Researcher: A tryptophan on a helix is the most distinctive residue of this site, which lies on a GrpB family protein from Halobacteria.

The target sequence is: MSETPIKVVEYNPNWPNQFKSERQRLTTVLNEYTARIEHIGSTAVEGLRAKPIIDITAVVTDLNGLWGDIDKLSAGFGYELSHIPSNWLFLQRTEDSGQSYNLHLIKESSNQWKDDLLFREYLRSYPDVRNEYATVKQEAAESHPNNITEYNAAKNDFCASVLERAKDDDSIQISTRES

The starting design, a 77-residue minibinder, is: MEVEVKDYNVITSISDPAKMNGLVYRIVRSIMRDDPDVESAWVRGVERTKEGAIFRLEAYNENGQLVANITIRIIRQ

The predicted pose of the binder on its target:
Amino acid sequence: MSETPIKVVEYNPNWPNQFKSERQRLTTVLNEYTARIEHIGSTAVEGLRAKPIIDITAVVTDLNGLWGDIDKLSAGFGYELSHIPSNWLFLQRTEDSGQSYNLHLIKESSNQWKDDLLFREYLRSYPDVRNEYATVKQEAAESHPNNITEYNAAKNDFCASVLERAKDDDSIQISTRES
Amino acid sequence: MEVEVKDYNVITSISDPAKMNGLVYRIVRSIMRDDPDVESAWVRGVERTKEGAIFRLEAYNENGQLVANITIRIIRQ
């Protein structure tokens, strides 16, 4: 009904700069509620084909304060509510140029943001796994061209296996600053 | 095996349409609090109406199975 076809495109070297610009904007609203704002997902991995959507994780330390101000993200910042998981909030923005952003608001107490960073670092470190993931995404997009939920579900086993490998790999480290 | 899919139908009002996302968020969190099978929800459609908007969401359990359809009808006052 409101579905857009899922497309996987070649890596765009401007994605890191687009993330940095969006992080600066988001800081003006989220600074007092979050510990960090990170570029995650496939657009954070150089050379990885991806949906051309910049995934951003904001790690929330003050959920009650954020909840009271959540509409500031929609009023003037262009974010619309998309997904409400049990321990986070998911909003989306598309700017006039057509560039889209997924904002994941994840509680600091959740392991999900750490897992997202481990996943990113593993793919940055292992081009063969990065390339395997690109194939998995393409097959998921072909199987579920208009259903983002089924697209994401089709990747779950691969993503889980990569995360387990990343946790077992002593060479893969992330900065958590708070640990 | 199939999971029975529930229907949540919520009708509510809002005076400031710029606050619709916050209202939808609070309604969905209330459903999640009261129904442990609802682990997440996805906005699948937003229909503008003369009186306001209709948000249609699909809710999933921790295994990624659809467990509910959520319809939130918002009426501007």
């Amino acid at each position: 009904m409101s579905e857009t076809p899922i497309k996987v495109v070649e890596y765009n070297p401007n994605w890191p700069n687009q993330f940095k610009s969006e992080r600066q904007r988001l800081t003006t609203v989220l600074n007092e509620y979050t510990a960090r704002i990170e570029h995650i997902g496939s657009t954070a991995v150089e050379g990885l084909r991806a949906k051309p959507i910049i995934d951003i994780t904001a790690v929330v330390t003050d959920l009650n304060g954020l909840w009271g101000d959540i509409d500031k993200l929609s009023a003037g910042f262009g974010y619309e509510l998309s997904h409400i998981p049990s321990n986070w909030l998911f909003l989306q923005r598309t700017e006039d140029s057509g560039q889209s952003y997924n904002l994941h608001l994840i509680k600091e107490s959740s392991n999900q943001w750490k897992d997202d960073l481990l996943f990113r670092e593993y793919l940055r470190s292992y081009p063969d796994v990065r390339n395997e993931y690109a194939t998995v995404k393409q097959e998921a997009a072909e199987s579920h061209p208009n259903n983002i939920t089924e697209y994401n579900a089709a990747k779950n086993d691969f993503c889980a296996s990569v995360l387990e490998r990343a946790k077992d790999d002593d060479s893969i480290q992330i900065s958590t600053r708070e640990s | 095996m199939e999971v029975e899919v529930k229907d949540y139908n919520v009708i509510t009002s809002i005076s400031d349409p710029a606050k619709m996302n916050g209202l939808v968020y609070r309604i969905v969190r209330s459903i999640m609090r009261d129904d442990p099978d609802v682990e997440s929800a996805w906005v699948r459609g937003v229909e503008r109406t003369k009186e306001g908007a209709i948000f249609r969401l699909e809710a999933y359990n921790e295994n990624g199975q659809l467990v509910a359809n959520i319809t939130i009808r918002i009426i501007r006052q």

Modeller: Every structure and shift in binding discussed here is computed rather than measured. The starting design has no reliable placement on the target.

Researcher: What do you expect the binder changes Arg29Glu and Arg44Leu to do to binding, if anything?

Modeller: Probably nothing; the prediction is about the same. They reverse a charge on the binder's first helix and remove one from its second strand. Neither design docks convincingly, so there are no contacts to compare. The start remains the template, the design each trial builds on.

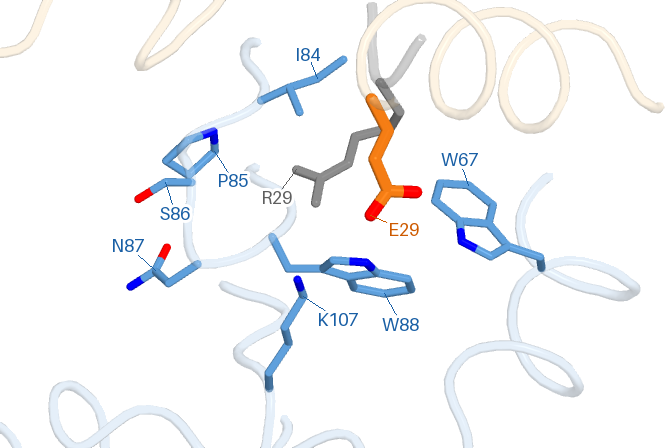
Arg29Glu, with the old side chain gray, the new one orange, and target residues including Trp67, Ser86 and Trp88 blue. The close-ups each come from a single predicted structure, whose polar contacts are dashed; the text follows the consensus of the predictions, so the two can differ.

Researcher: Does the Tyr60Phe variant gain or lose affinity?

Modeller: Neither; predicted affinity is essentially unchanged. Removing this hydroxyl from the binder's third strand leaves its placement uncertain, and the template stays.

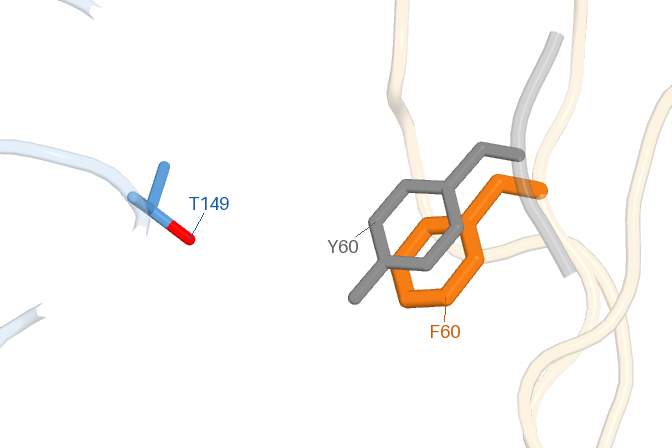
Tyr60Phe, shown with target Thr149.

Researcher: Relative to the template, does Asn21Gln lose or gain affinity?

Modeller: It gains predicted affinity and is carried forward. The binder now takes a defined position, with Gln21, on its first helix, resting against target Ser74, Glu80 and Leu81 and hydrogen bonding to the backbone of Tyr79 and Leu81. The extra methylene plausibly lets the amide reach that backbone.

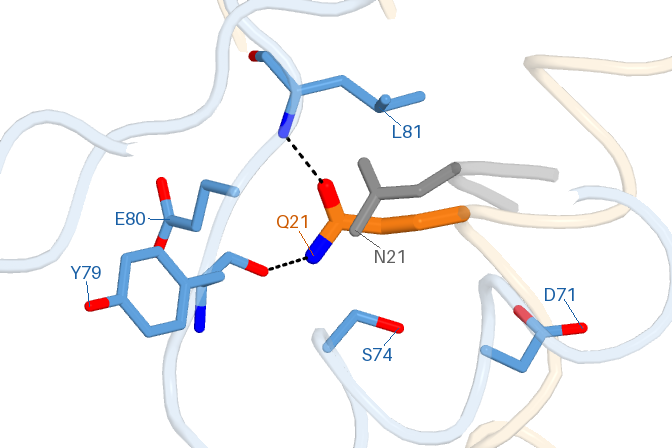
Asn21Gln, with target Ser74, Tyr79, Glu80 and Leu81.

Researcher: Is Gln21Lys an improvement or a regression?

Modeller: A large regression in modelled binding. Glutamine's bonds to the backbone of target Tyr79 and Leu81 give way to an unresolved interface. An amide both donates and accepts hydrogen bonds, whereas lysine only donates and brings a charge, which may explain the poor fit. Gln21 stays.

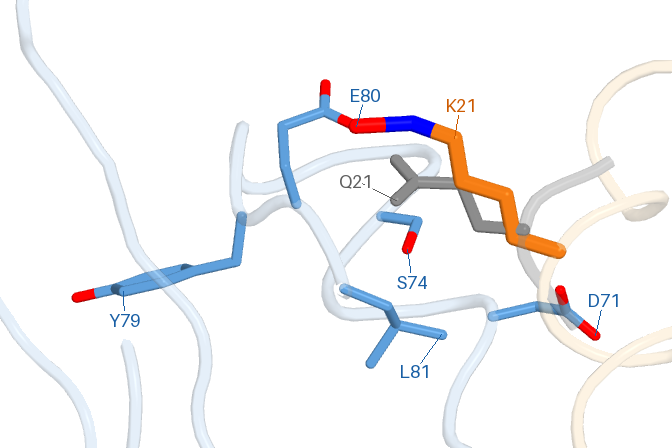
Gln21Lys, with target Asp71, Tyr79 and Leu81.

Researcher: Does Ala41Trp make this a weaker binder?

Modeller: Yes, it is predicted to be far weaker. Ala41, on the binder's second strand, pairs backbone to backbone with target Ile84; with tryptophan, no dependable complex emerges. The bulky ring probably crowds the surroundings and prevents that close approach.

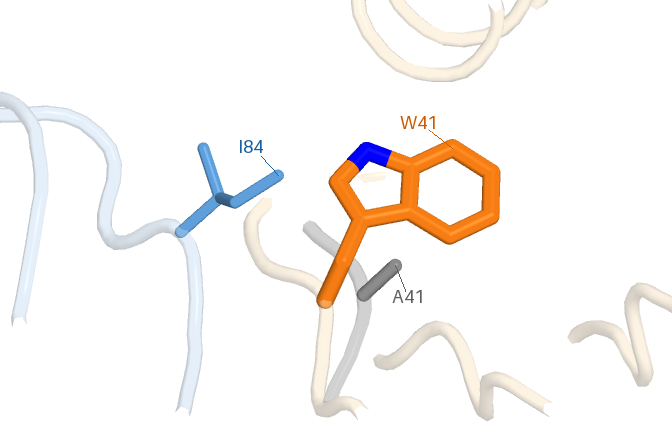
Ala41Trp, with target Ile84.

Researcher: What would you expect from Met32Gln?

Modeller: Stronger predicted binding, so this becomes the template. Met32, on the binder's first helix, leans on target Ser86, while glutamine hydrogen bonds to the backbone of target Ile84. Binder Arg29 also gains a bond to the backbone of target Trp88. An amide seems to suit the available main-chain groups here better than a thioether does.

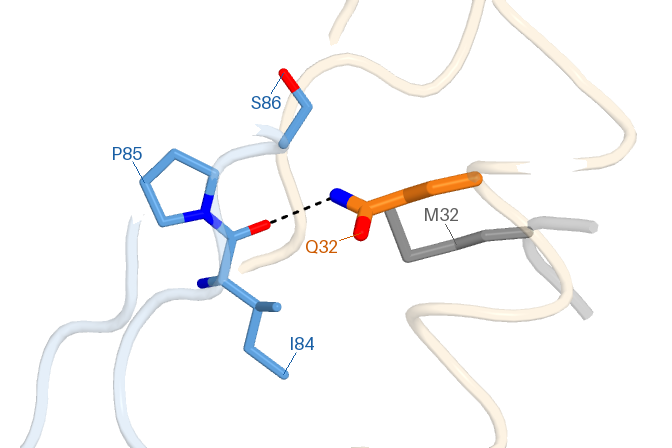
Met32Gln, with target Ile84, Pro85 and Ser86.

Researcher: Tell me whether Arg29Leu gains or loses affinity.

Modeller: It loses a great deal of predicted affinity. Binder Arg29 lies against target Ser86 and hydrogen bonds to the backbone of Pro85 and Trp88. Leucine's side chain cannot make such bonds, which is probably why the variant has no settled position.

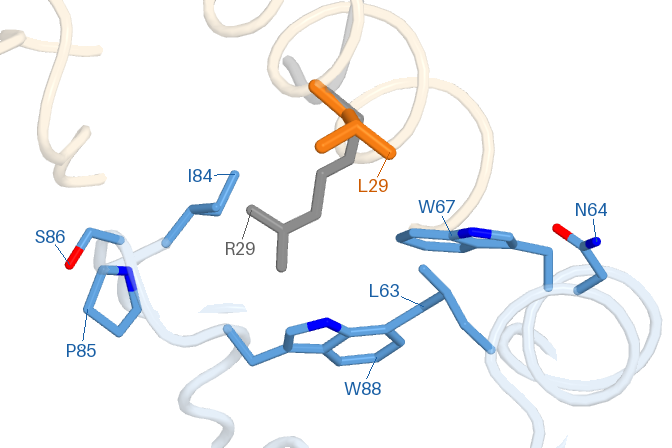
Arg29Leu, with target Trp67, Pro85, Ser86 and Trp88.

Researcher: Do Ala18Ile and Met20Asp together lose or gain affinity against the template?

Modeller: They gain computed affinity, and both are kept. In a binder loop, Ala18 only grazes target Asp71, Ser74 and Ala75, whereas isoleucine sits against Ala75. Binder position 20, in the first helix, just brushes target Asp71 before and after, and binder Val24 loses its packing against target Leu81. The larger nonpolar side chain at 18 may help, but this trial cannot separate the changes.

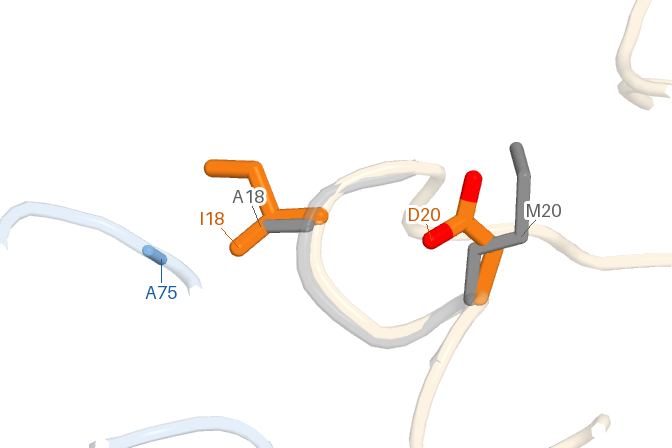
Ala18Ile and Met20Asp, with target Ala75.

Researcher: In terms of binding, is Glu39Met an improvement or a regression?

Modeller: A predicted regression. Glu39, on the binder's second strand, hydrogen bonds to target Ser86 through both backbone and side chain, and methionine keeps only the backbone pairing. Elsewhere, binder Gln21 trades its packing against target Leu81 for a backbone bond to Asp71, and binder Val24 returns to Leu81. The missing side-chain bond is a likely cost.

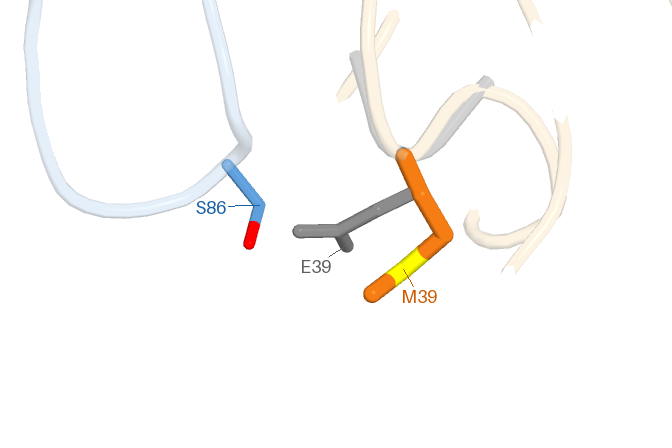
Glu39Met, with target Ser86.

Researcher: Does Tyr25Glu weaken binding?

Modeller: Yes, greatly, in the prediction. Tyr25 extends from the binder's first helix into a hydrophobic patch formed by target Trp67, Ile84 and Leu89. With glutamate, the binder cannot be placed with confidence. Presumably the patch needs the ring's broad surface, and burying a carboxylate there is costly.

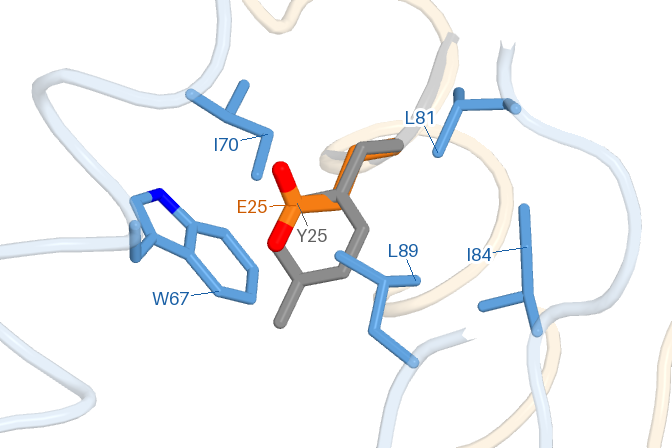
Tyr25Glu laid onto the earlier design's pose, with target Trp67, Ile84 and Leu89.

Researcher: What should Val24Met and Leu57Phe together do to binding?

Modeller: They are expected to weaken it sharply. Val24, on the binder's first helix, only skims target Leu81, and Leu57, on its third strand, hardly reaches target Ile84. With both enlarged, the docking becomes uncertain. The added bulk may disturb the interface or the binder's own core, and either change could be responsible.

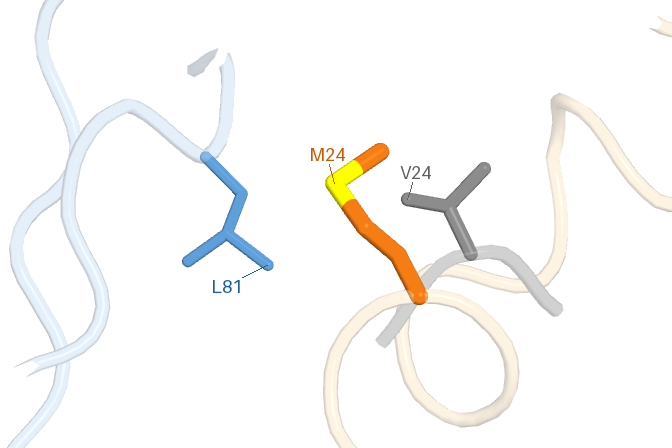
Val24Met, with target Leu81.

Researcher: Does Ser40Pro gain or lose affinity?

Modeller: It loses heavily in modelled affinity. Ser40, on the binder's second strand, hydrogen bonds to target His83 and nestles against His83 and Pro85. Proline keeps only the Pro85 contact. Binder Trp42 loses its bond to His83, and binder Glu39 loses its backbone pairing with target Ser86, although Glu39 and binder Arg29 find other contacts nearby. Proline restricts the backbone and lacks an amide hydrogen, so it probably distorts the paired strand.

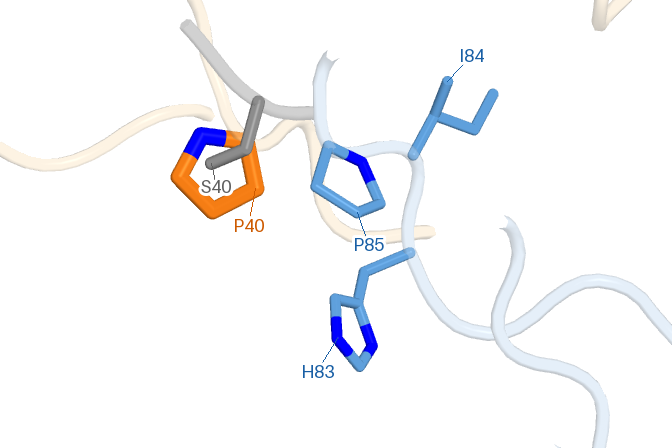
Ser40Pro, with target His83, Ile84 and Pro85.

Researcher: Compared with the template, does Gln21Asn with Val28Ile lose or gain affinity?

Modeller: Its predicted affinity falls steeply. Binder Asn21 still touches target Leu81, and bonds to Ser74 and, through its own backbone, to Asp71, but glutamine's bonds to the target backbone are gone. Position 28, on the same binder helix, meets target Ile84 either way. Binder Ile18 leaves target Ala75, while binder Lys19 and Val24 gain contacts with target Asp71 and Leu81, respectively. A shortfall in reach fits the earlier Asn21Gln result, though Val28Ile may contribute.

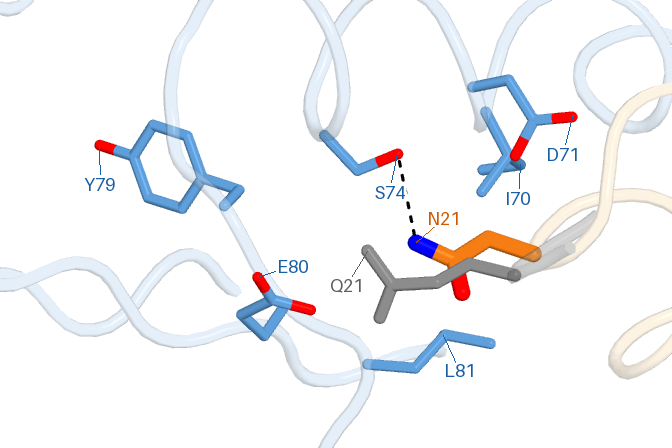
Gln21Asn, with target Asp71, Ser74, Tyr79 and Leu81.

Researcher: Is Gly22Ser a step forward or back for binding?

Modeller: A long step back, as computed. In the binder's first helix, either residue bonds through its backbone to target Asp71, and the variant adds a contact between binder Tyr25 and target Ile70. The contacts do not explain the loss. There may be too little room for a side chain.

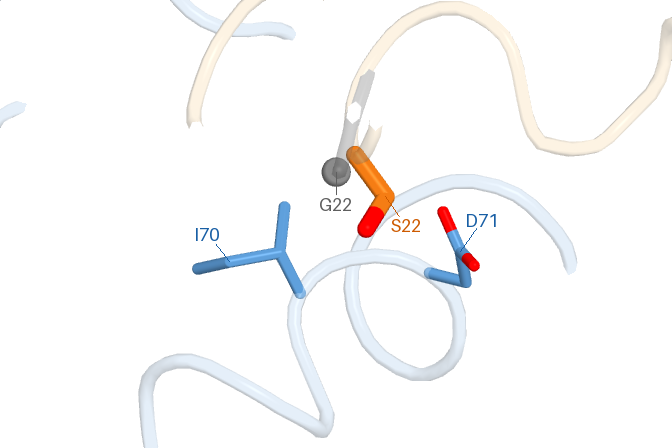
Gly22Ser, with target Ile70 and Asp71.

Researcher: Does Val43Glu make the binder weaker?

Modeller: Yes, much weaker by prediction. Val43, on the binder's second strand, sits against target Leu81 and Ser82 and pairs with the Ser82 backbone. The glutamate variant finds no trustworthy binding position. Valine favors strands and suits a neighbouring leucine, and a charged side chain likely forfeits both advantages.

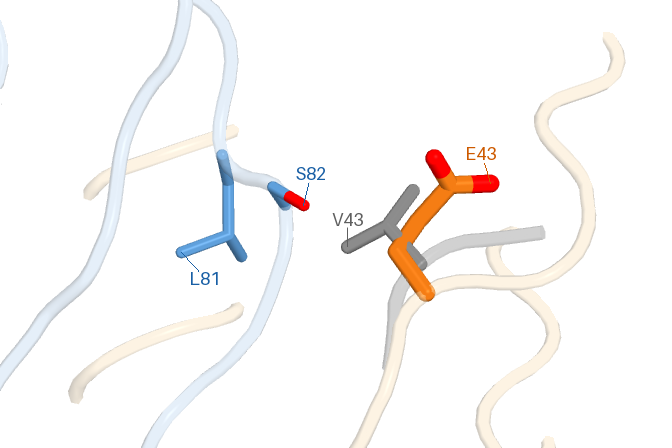
Val43Glu, with target Leu81 and Ser82.

Researcher: What effect, if any, do you expect from Gln32Arg?

Modeller: A large drop in predicted binding. Binder Gln32 bonds to the backbone of target Ile84; arginine instead lies against Ser86 and bonds to its backbone. Binder Arg29 loses its bond to target Pro85, binder Glu39 its pairing with Ser86, and binder Ser40 its packing against His83. The longer side chain appears to unsettle its neighbours.

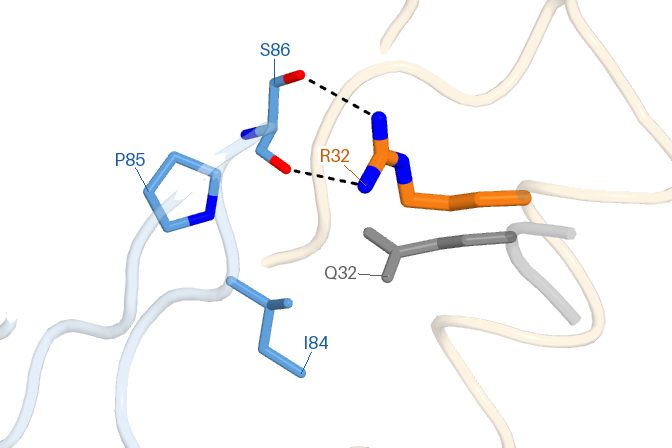
Gln32Arg, with target Ile84, Pro85 and Ser86.

Researcher: Tell me whether Arg29Gln gains or loses affinity.

Modeller: Computed affinity drops markedly. In this template, binder Arg29 lies along target Trp67 and Ser86 and bonds to the backbone of Pro85, Ser86 and Trp88. Glutamine makes only a glancing contact with target Leu63. Binder Ser40 also loses its packing against target His83, although binder Gln21 gains bonds to target Asp71 and Ser74. Taken with Arg29Leu, this suggests that the docked binder needs arginine's reach and guanidinium group.

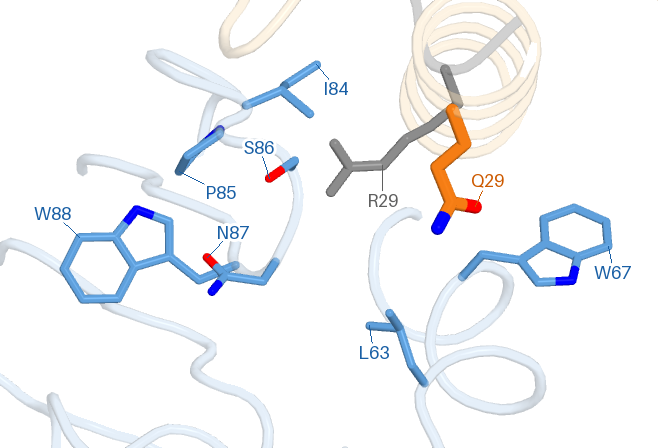
Arg29Gln, with target Leu63, Trp67, Pro85, Ser86 and Trp88.

Researcher: Which design is best overall?

Modeller: The one carrying Ala18Ile, Met20Asp, Asn21Gln and Met32Gln. It is predicted to bind far better than the start, with a confidently modelled interface.

Its sequence is: MEVEVKDYNVITSISDPIKDQGLVYRIVRSIQRDDPDVESAWVRGVERTKEGAIFRLEAYNENGQLVANITIRIIRQ

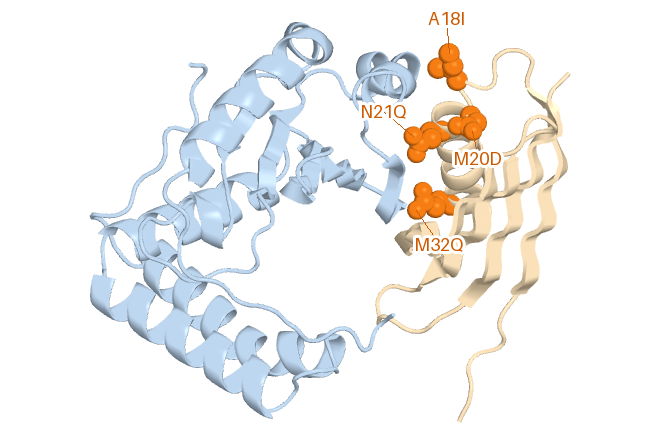
The whole final complex, with the target pale blue, the binder pale orange, and side chains that differ from the start as orange spheres.

Researcher: What does this target want from a binder?

Modeller: The predictions favor a helix that covers the target's hydrophobic patch and hydrogen bonds to the backbone around it. On the binder, that means an aromatic Tyr25 against target Trp67, Ile84 and Leu89, glutamines at 21 and 32, arginine at 29 and glycine at 22. Binder Ile18 and Asp20 are favored as a pair.

They also favor a binder strand paired with target Ser82, Ile84 and Ser86, carrying hydrogen-bonding side chains at Glu39 and Ser40, a small Ala41, Trp42 against target His83, and a nonpolar Val43. They argue against proline in that strand, added bulk at 22 or 41, negative charge at 25 or 43, positive charge at 21 or 32, and a shorter side chain at 29.